Biochemist: Which surface of the major sperm protein from Trichuris does this nanobody cover?

The target is: MAAQDEVKTQPDKRFSFNAPYSKDQVYAIRLTDDGPKPVMWTIQSTAPDRIKFSAENGYLPPTESTNVTVTLNPFEFKDGLNDRFNIEWINVPDDGPKAFDMEYMQKCDVIKKKVITIHYNL

The starting nanobody is: QVQLVESGGGSVQAGGSLRLSCAASGKIFDTYDMGWFRQAPGKEREGVAALITFSGRTYYADSVKGRFTVSLDNAKNTVYLQMNSLKPEDTALYYCAAFNVTVVKKLEAENVDYWGQGTQVTVSA

Backbone model:
């Protein structure tokens, strides 16, 4: 289903971290399958050395949600960072896998995606 | 909202090179992947190359692999297509495209959200 965004996130467009950056910070992003079909999904960041997720992939039945814990490790903040989360997913047909399956995703021509920008508050 | 402006097209003899540029508005690379399509006279628009801006991974149609290179300059908000060893069959109107899906196997025009106006490339024998 082109153009339809079955995966809703909270926060939706912008994810913020807060100064100081000298200790671990722990937050969450909530993923919801708002469509009629299950999804299998992945999440990545542009800064994997310092941003960790409690789960990097999963499977969501229709209407269900999951919280993914986001941990920011201490780092030396520099102005001008352009970090992002990348959430990717496909709809799973009724006769498809019942759990996350990377090989299944790689057989698609395209994978749906959502990019969330990261803001580092000072 | 999104504007894409191509430049760098022209005429060249077979074996020559051209570099196409696509200047994009705003912070498009934060959200969209970028690619190039072409349309020869009497043919459908076909995907040529794509760049997945998140990972830097690239995709090329079989007909251009090894000859074309897609790249970006994030500071200039510009995507490039370097075309080397050009052939007469590369003659086409080349379009810059932005899309909000990750290309795995095939870049299709139906997945494009924004198109540029196109720039003509003509390769003479």
């Amino acid at each position: 289903m082109a153009a339809q965004d079955e995966v809703k996130t909270q926060p939706d467009k912008r994810f913020s971290f807060n100064a100081p950056y000298s200790k671990d910070q722990v937050y969450a992003i909530r993923l919801t399958d708002d469509g009629p079909k299950p999804v299998m999904w992945t999440i990545q960041s542009t800064a994997p050395d310092r941003i960790k997720f409690s789960a990097e992939n999963g499977y969501l039945p229709p209407t269900e949600s999951t919280n993914v814990t986001v941990t920011l490790n201490p780092f030396e903040f520099k102005d001008g960072l352009n970090d992002r989360f990348n959430i990717e997913w496909i709809n799973v047909p009724d006769d498809g896998p019942k759990a996350f399956d990377m090989e299944y995703m790689q057989k698609c021509d395209v994978i749906k995606k959502k990019v969330i920008t990261i803001h580092y508050n000072l | 909202q999104v504007q894409l402006v191509e430049s760098g097209g022209g005429s060249v003899q077979a074996g020559g090179s051209l570099r196409l540029s696509c200047a994009a508005s705003g912070k498009i690379f934060d959200t969209y992947d970028m690619g190039w399509f072409r349309q020869a006279p009497g043919k459908e628009r076909e995907g040529v190359a794509a760049l997945i801006t998140f990972s830097g991974r690239t995709y090329y149609a079989d007909s251009v692999k090894g000859r074309f290179t897609v790249s970006l300059d994030n500071a200039k908000n510009t995507v490039y297509l370097q075309m080397n060893s050009l052939k007469p069959e590369d003659t086409a109107l080349y379009y810059c495209a932005a899309f909000n899906v990750t290309v795995v196997k095939k870049l299709e025009a139906e997945n494009v959200d924004y198109w540029g106006q196109g720039t003509q490339v003509t390769v003479s024998a």

Structural biologist: Mostly a patch of strands, with neighbouring loops and a bit of helix. The nanobody's CDR3 pairs backbone to backbone with target D109 and I111, CDR2 rests on the region around Q44 to T46, and CDR1 forms a salt bridge with K113. Numbering runs sequentially along each chain and follows no antibody scheme. All structures and outcomes here are computed predictions, untested by experiment.

Biochemist: The first step is F29Y with K105R. What do the original residues touch?

Structural biologist: F29 only grazes target R84, while K105 lies against target K107 and hydrogen-bonds to the backbones of K107 and D109. The pair is predicted to strengthen binding and becomes the baseline, the design that further mutations build on. Y29 has no stable contact and R105 repeats the lysine's, so the contacts don't explain the gain.

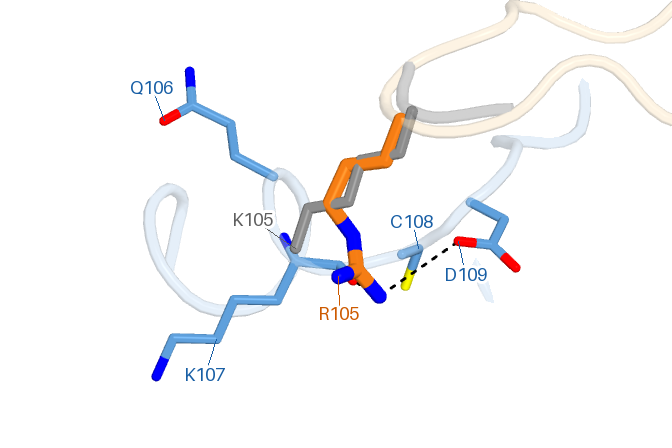
K105R beside target Q106 to D109, with the old side chain gray, the new one orange and target residues blue. These views use one predicted model apiece and draw its polar contacts as dashes; the text goes by what most predictions agree on, which may be fewer bonds.

Biochemist: What about N111P in CDR3?

Structural biologist: N111 rests against target V110. The mutant comes out far behind in the prediction, with no reliable placement on the target. Proline restricts the backbone and removes its amide hydrogen, which may distort the loop.

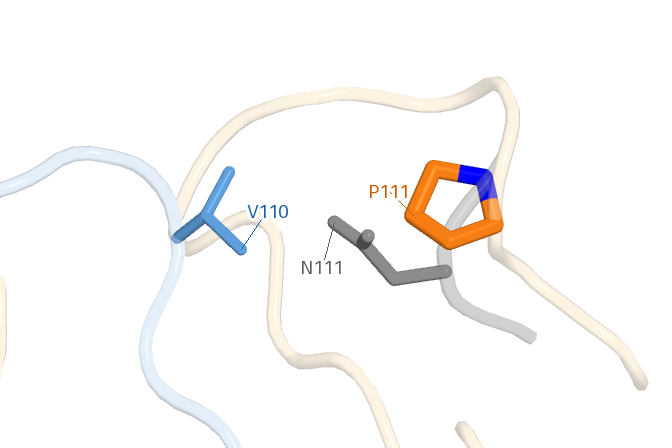
N111P beside target V110.

Biochemist: And F54A together with T102I?

Structural biologist: F54 covers target Q44, S45, T46 and N86; T102 hydrogen-bonds to target E88 and pairs with the I111 backbone. This variant is predicted to bind far worse, and its position is uncertain. Losing the aromatic ring, the hydroxyl or both could be responsible.

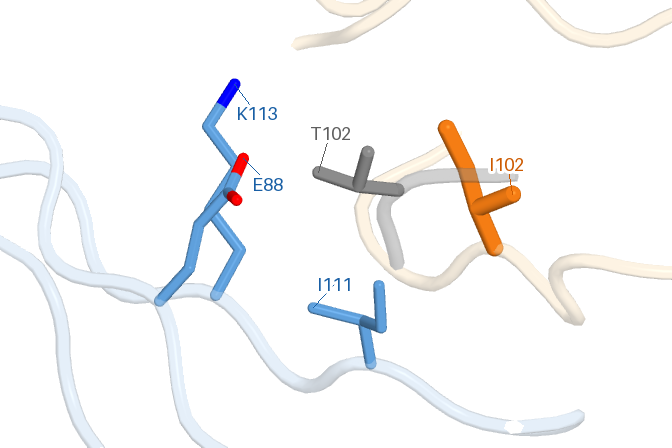
T102I with target E88, I111 and K113.

Biochemist: How do D33E and V104I fare?

Structural biologist: D33 makes the salt bridge to target K113, and V104 touches target Q106 and I111 while pairing with the D109 backbone. Predicted binding is essentially unchanged, so the baseline stays. Those contacts persist, E33 also leans on K113, and nanobody Y29 gains a backbone hydrogen bond to target R84. Both slightly larger side chains seem to fit here.

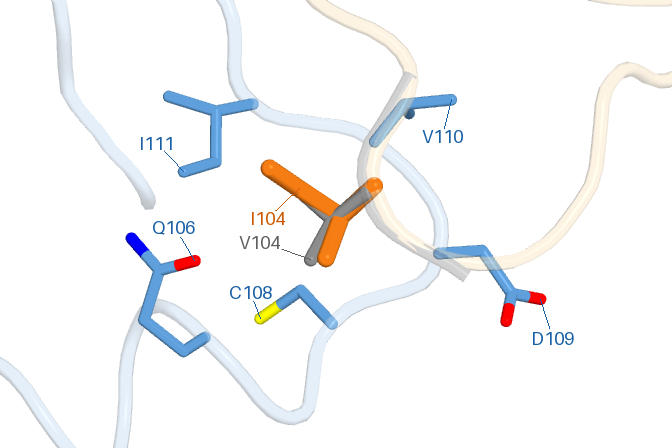
V104I among target Q106 and C108 to I111.

Biochemist: What happens with D30S and I52N?

Structural biologist: D30 has a hydrogen bond to target N82 and a salt bridge with R84, whereas I52 has no lasting contact. Together the mutations are predicted to strengthen binding greatly, and both join the baseline. S30 merely brushes target R84 and V115, but N52 hydrogen-bonds to K113. Nanobody D33 now lies against that lysine too, N100 pairs with its backbone, and T53 gains a backbone hydrogen bond to target R84. A richer polar network around K113 may outweigh the lost salt bridge, though neither mutation can be credited alone.

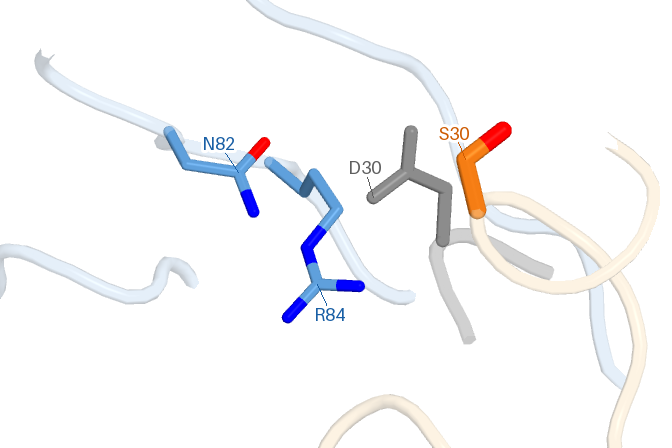
D30S near target N82 and R84.

Biochemist: What does T102I do by itself on that baseline?

Structural biologist: It replaces the threonine that hydrogen-bonds to target E88 and pairs with I111. The design is predicted to bind worse. I102 keeps the backbone pairing and touches E88, I111 and K113, but offers the carboxylate no hydroxyl, which is the likely cost. Nanobody T31, N52 and T53 also lose their respective interactions with target V115, K113 and R84.

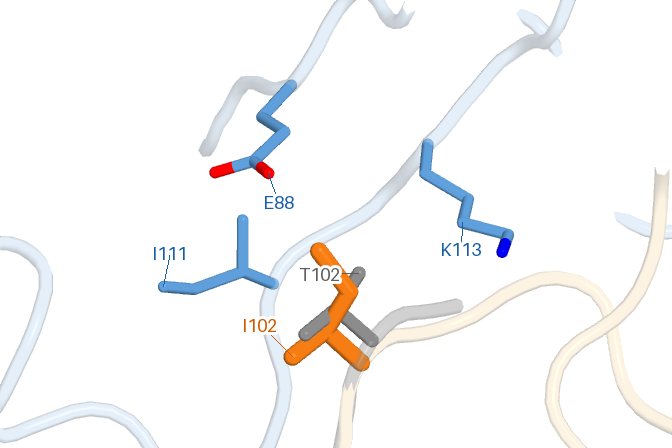
T102I against target E88, I111 and K113.

Biochemist: Take V101T with K106G.

Structural biologist: Nanobody V101 sits on target V110, and K106 lies against target D109 and pairs with its backbone. The prediction puts this variant far behind, without a dependable bound arrangement. A polar group at a hydrophobic contact could be harmful, as could a flexible glycine in the paired stretch.

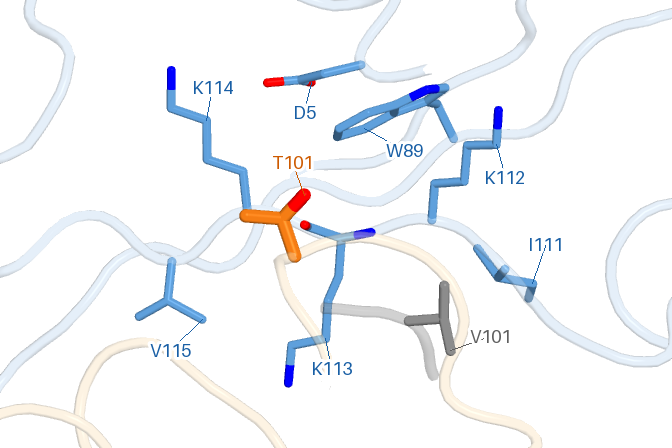
V101T laid onto the earlier design's pose, with target residues including W89 and I111 to V115.

Biochemist: And T31S with R105G?

Structural biologist: T31 touches target V115, while R105 runs along target K107, C108 and D109, bonding to the backbone there. The combination is predicted to weaken binding sharply, and no clear complex emerges. Glycine may both remove packing and loosen CDR3, but the loss of T31's methyl group could matter too.

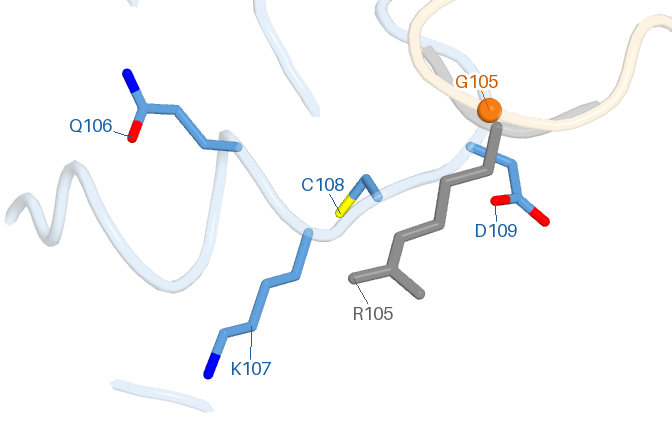
R105G beside target Q106 to D109.

Biochemist: What if R105K puts the lysine back?

Structural biologist: The arginine has those same contacts with target K107 to D109. The lysine version comes out about level in the prediction, so R105 stays. K105 keeps the hydrogen bonds and loses only the contact with C108, suggesting that either long, basic side chain serves in this setting.

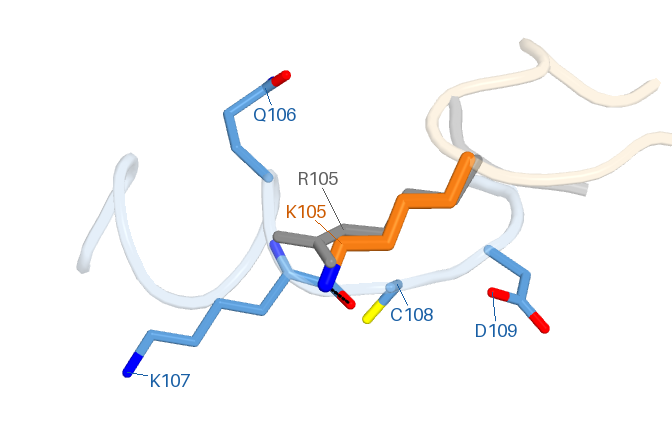
R105K alongside target Q106 to D109.

Biochemist: How about T53D in CDR2?

Structural biologist: T53 makes a backbone hydrogen bond to target R84. Aspartate there is predicted to weaken binding. It forms a salt bridge with R84, but nanobody N52 and N100 lose their hydrogen bonds to target K113, and T31 leaves V115. The new charge pair may pull the loops away from a better overall fit.

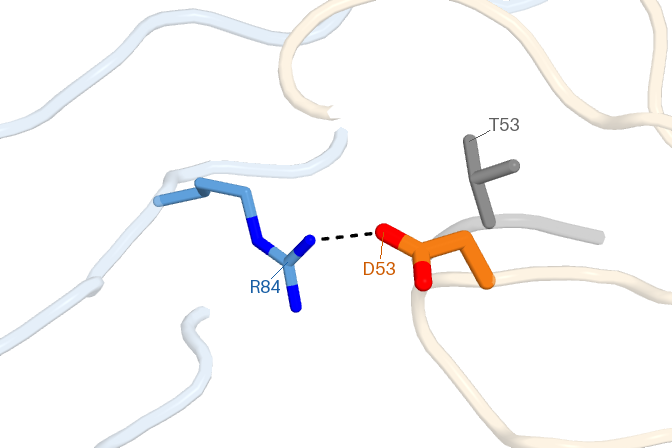
T53D next to target R84.

Biochemist: What does N100Q do?

Structural biologist: N100 pairs with target K113, backbone to backbone. With glutamine the design is predicted to bind better, and it becomes the baseline. Q100 makes the same backbone bond, so the contacts leave the improvement unexplained.

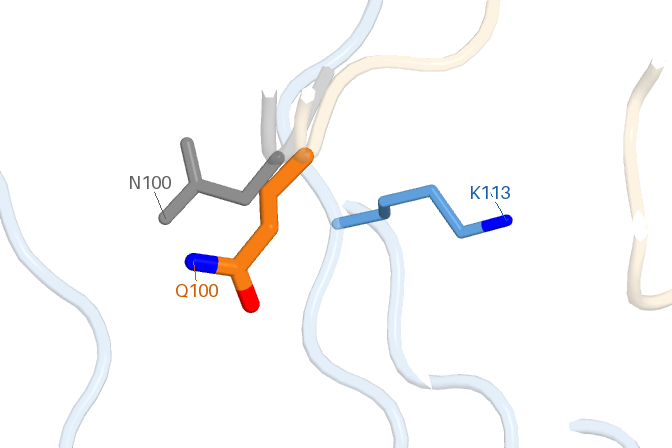
N100Q beside target K113.

Biochemist: The next step combines V101L and T102V.

Structural biologist: V101 contacts target V110, and T102 bonds to E88 and the I111 backbone. This pair falls far behind in the prediction. L101 still meets V110, while V102 keeps the backbone pairing and touches E88 and K113 without the side-chain hydrogen bond. Nanobody R105 gains a salt bridge with target D109, but N52 loses its bond to K113, and T53 and F54 lose their interactions with R84. As with T102I, the missing hydroxyl is a plausible cause, and the bulkier leucine may add to it.

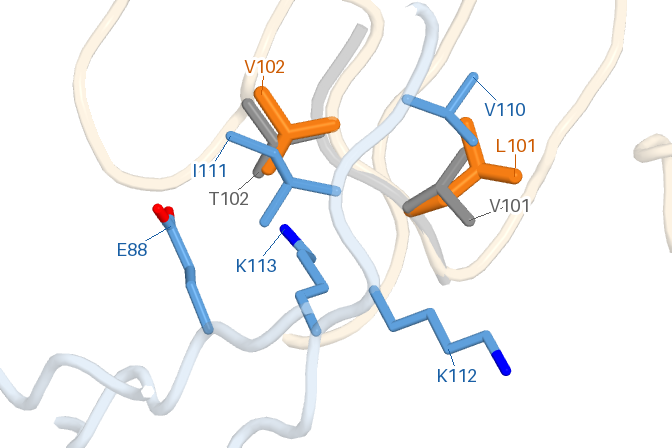
V101L and T102V with target E88 and V110 to K113.

Biochemist: What about T31S paired with T53L?

Structural biologist: T31 rests on target V115, and T53 has its backbone bond to R84. Binding is predicted to be much weaker. S31 and L53 only skim those partners, and nanobody N52 loses its hydrogen bond to target K113. That bond also disappears with T53D, so T53 may help position CDR2, although T31S could share the blame.

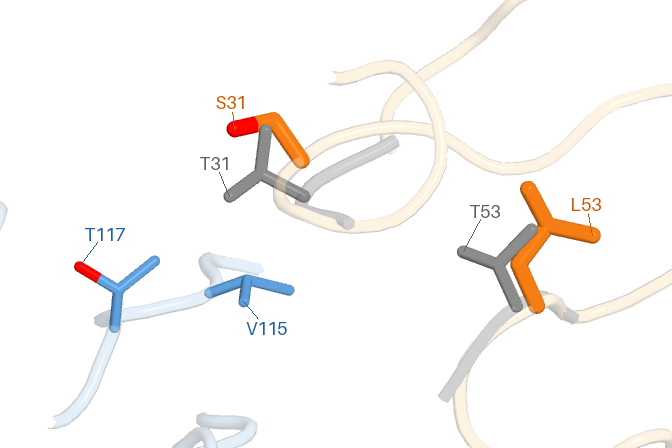
T31S and T53L with target V115 and T117.

Biochemist: And F54W with Q100G?

Structural biologist: F54 now spans target Q44 to T46 and R84 to N86, and Q100 pairs with the K113 backbone. The variant is predicted to bind far worse and cannot be placed reliably. Tryptophan may be too large for the patch, or glycine may make CDR3 too mobile.

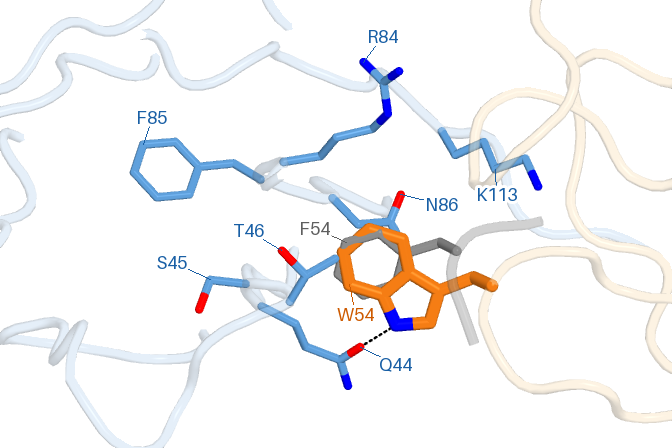
F54W among target Q44 to T46, R84 to N86 and K113.

Biochemist: How does F54L with V101G compare?

Structural biologist: F54 covers that same patch, and V101 meets target V110. These mutations are predicted to weaken binding severely, leaving no trustworthy contacts to inspect. Both shrink nonpolar side chains at the interface, a likely cost that can't be divided between them.

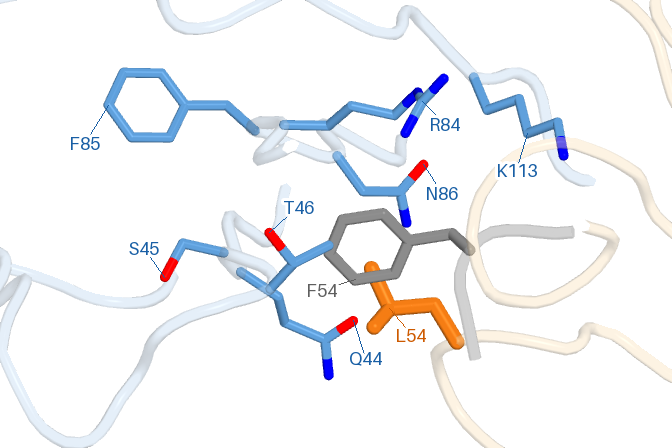
F54L among target Q44 to T46, R84 to N86 and K113.

Biochemist: Suppose V104I and R105K come together.

Structural biologist: V104 touches target Q106 and I111, R105 bonds to the backbones of target Q106 and K107, and both pair with D109. The result lands far behind in the prediction, with its placement unresolved. Each mutation appears in an earlier neutral step, and no contacts explain the difference. Either the combination or the changed baseline may remove that tolerance.

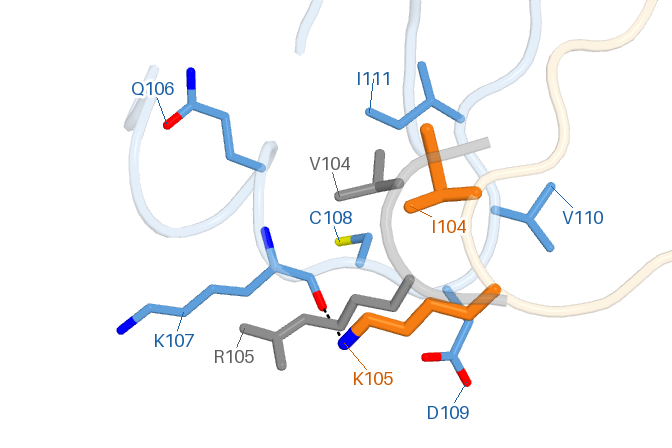
V104I and R105K along target Q106 to I111.

Biochemist: What comes of T53L with R105S?

Structural biologist: T53 bonds to target R84, and R105 engages target Q106 through D109. This design is predicted to bind much worse, with no convincing arrangement on the target. Serine is probably too short to replace the arginine's packing, but T53L also features in another poor variant, so the cause stays open.

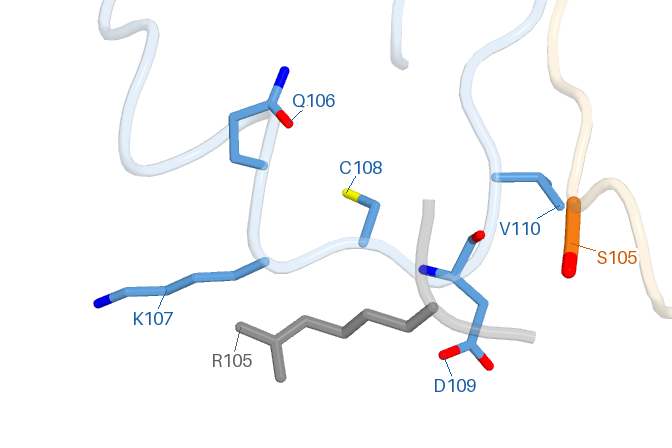
R105S laid onto the earlier design's pose, beside target Q106 to V110.

Biochemist: And F54Y alone?

Structural biologist: The phenylalanine lies across target Q44 to T46 and R84 to N86. Adding the hydroxyl is predicted to weaken binding greatly. Y54 gains a hydrogen bond to the S45 backbone but loses contact with Q44 and F85. Accommodating a polar tip probably shifts the ring out of its close fit.

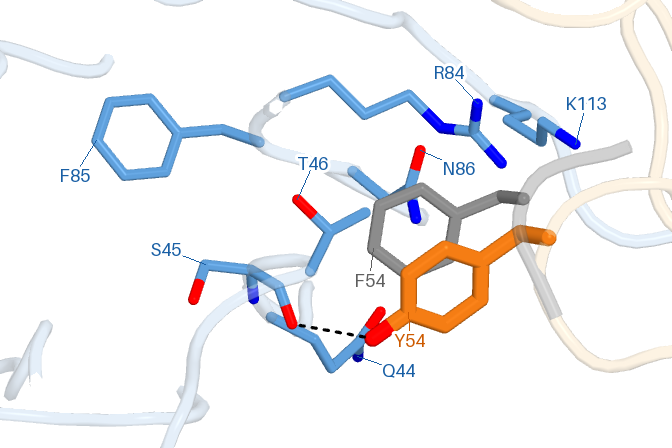
F54Y among target Q44 to T46, R84 to N86 and K113.

Biochemist: Which design is best overall?

Structural biologist: The one carrying F29Y, D30S, I52N, N100Q and K105R. It is predicted to bind far better than the start, and its interface is modelled with confidence.

Its sequence is: QVQLVESGGGSVQAGGSLRLSCAASGKIYSTYDMGWFRQAPGKEREGVAALNTFSGRTYYADSVKGRFTVSLDNAKNTVYLQMNSLKPEDTALYYCAAFQVTVVRKLEAENVDYWGQGTQVTVSA

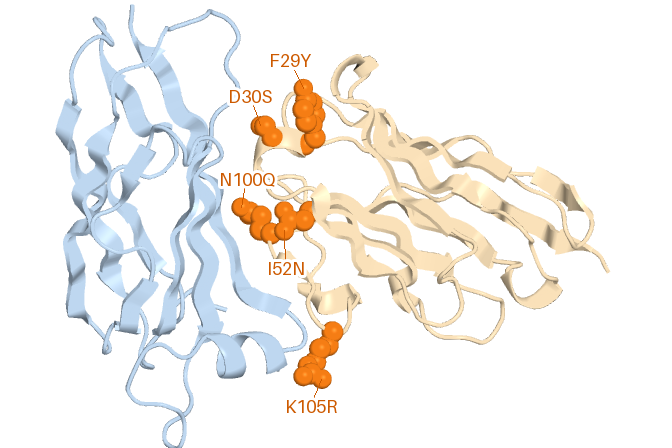
The final complex, with the target pale blue, the nanobody pale orange and side chains that differ from the start as orange spheres.

Biochemist: So what does this target want from a binder?

Structural biologist: The predictions favor a CDR3 that pairs with the target backbone at D109, I111 and K113. Along that nanobody loop they favor glutamine at 100, compact valines at 101 and 104, a threonine at 102 offering its hydroxyl to target E88, and a long, basic residue at 105. Elsewhere they favor phenylalanine at 54, threonines at 31 and 53, and polar partners for target K113: an acid at 33 and asparagine at 52, the latter accompanied by serine at 30. The preferences at 30, 31, 33, 52, 101 and 104 rest only on paired mutations.

They disfavor proline at nanobody position 111, tyrosine at 54, aspartate at 53 and a purely hydrophobic residue at 102. Every variant that puts glycine into the CDR3 contact stretch also fares badly, though always alongside another mutation. On this surface, a new salt bridge or hydrogen bond is not expected to help if it costs the ring's packing or the network around target K113.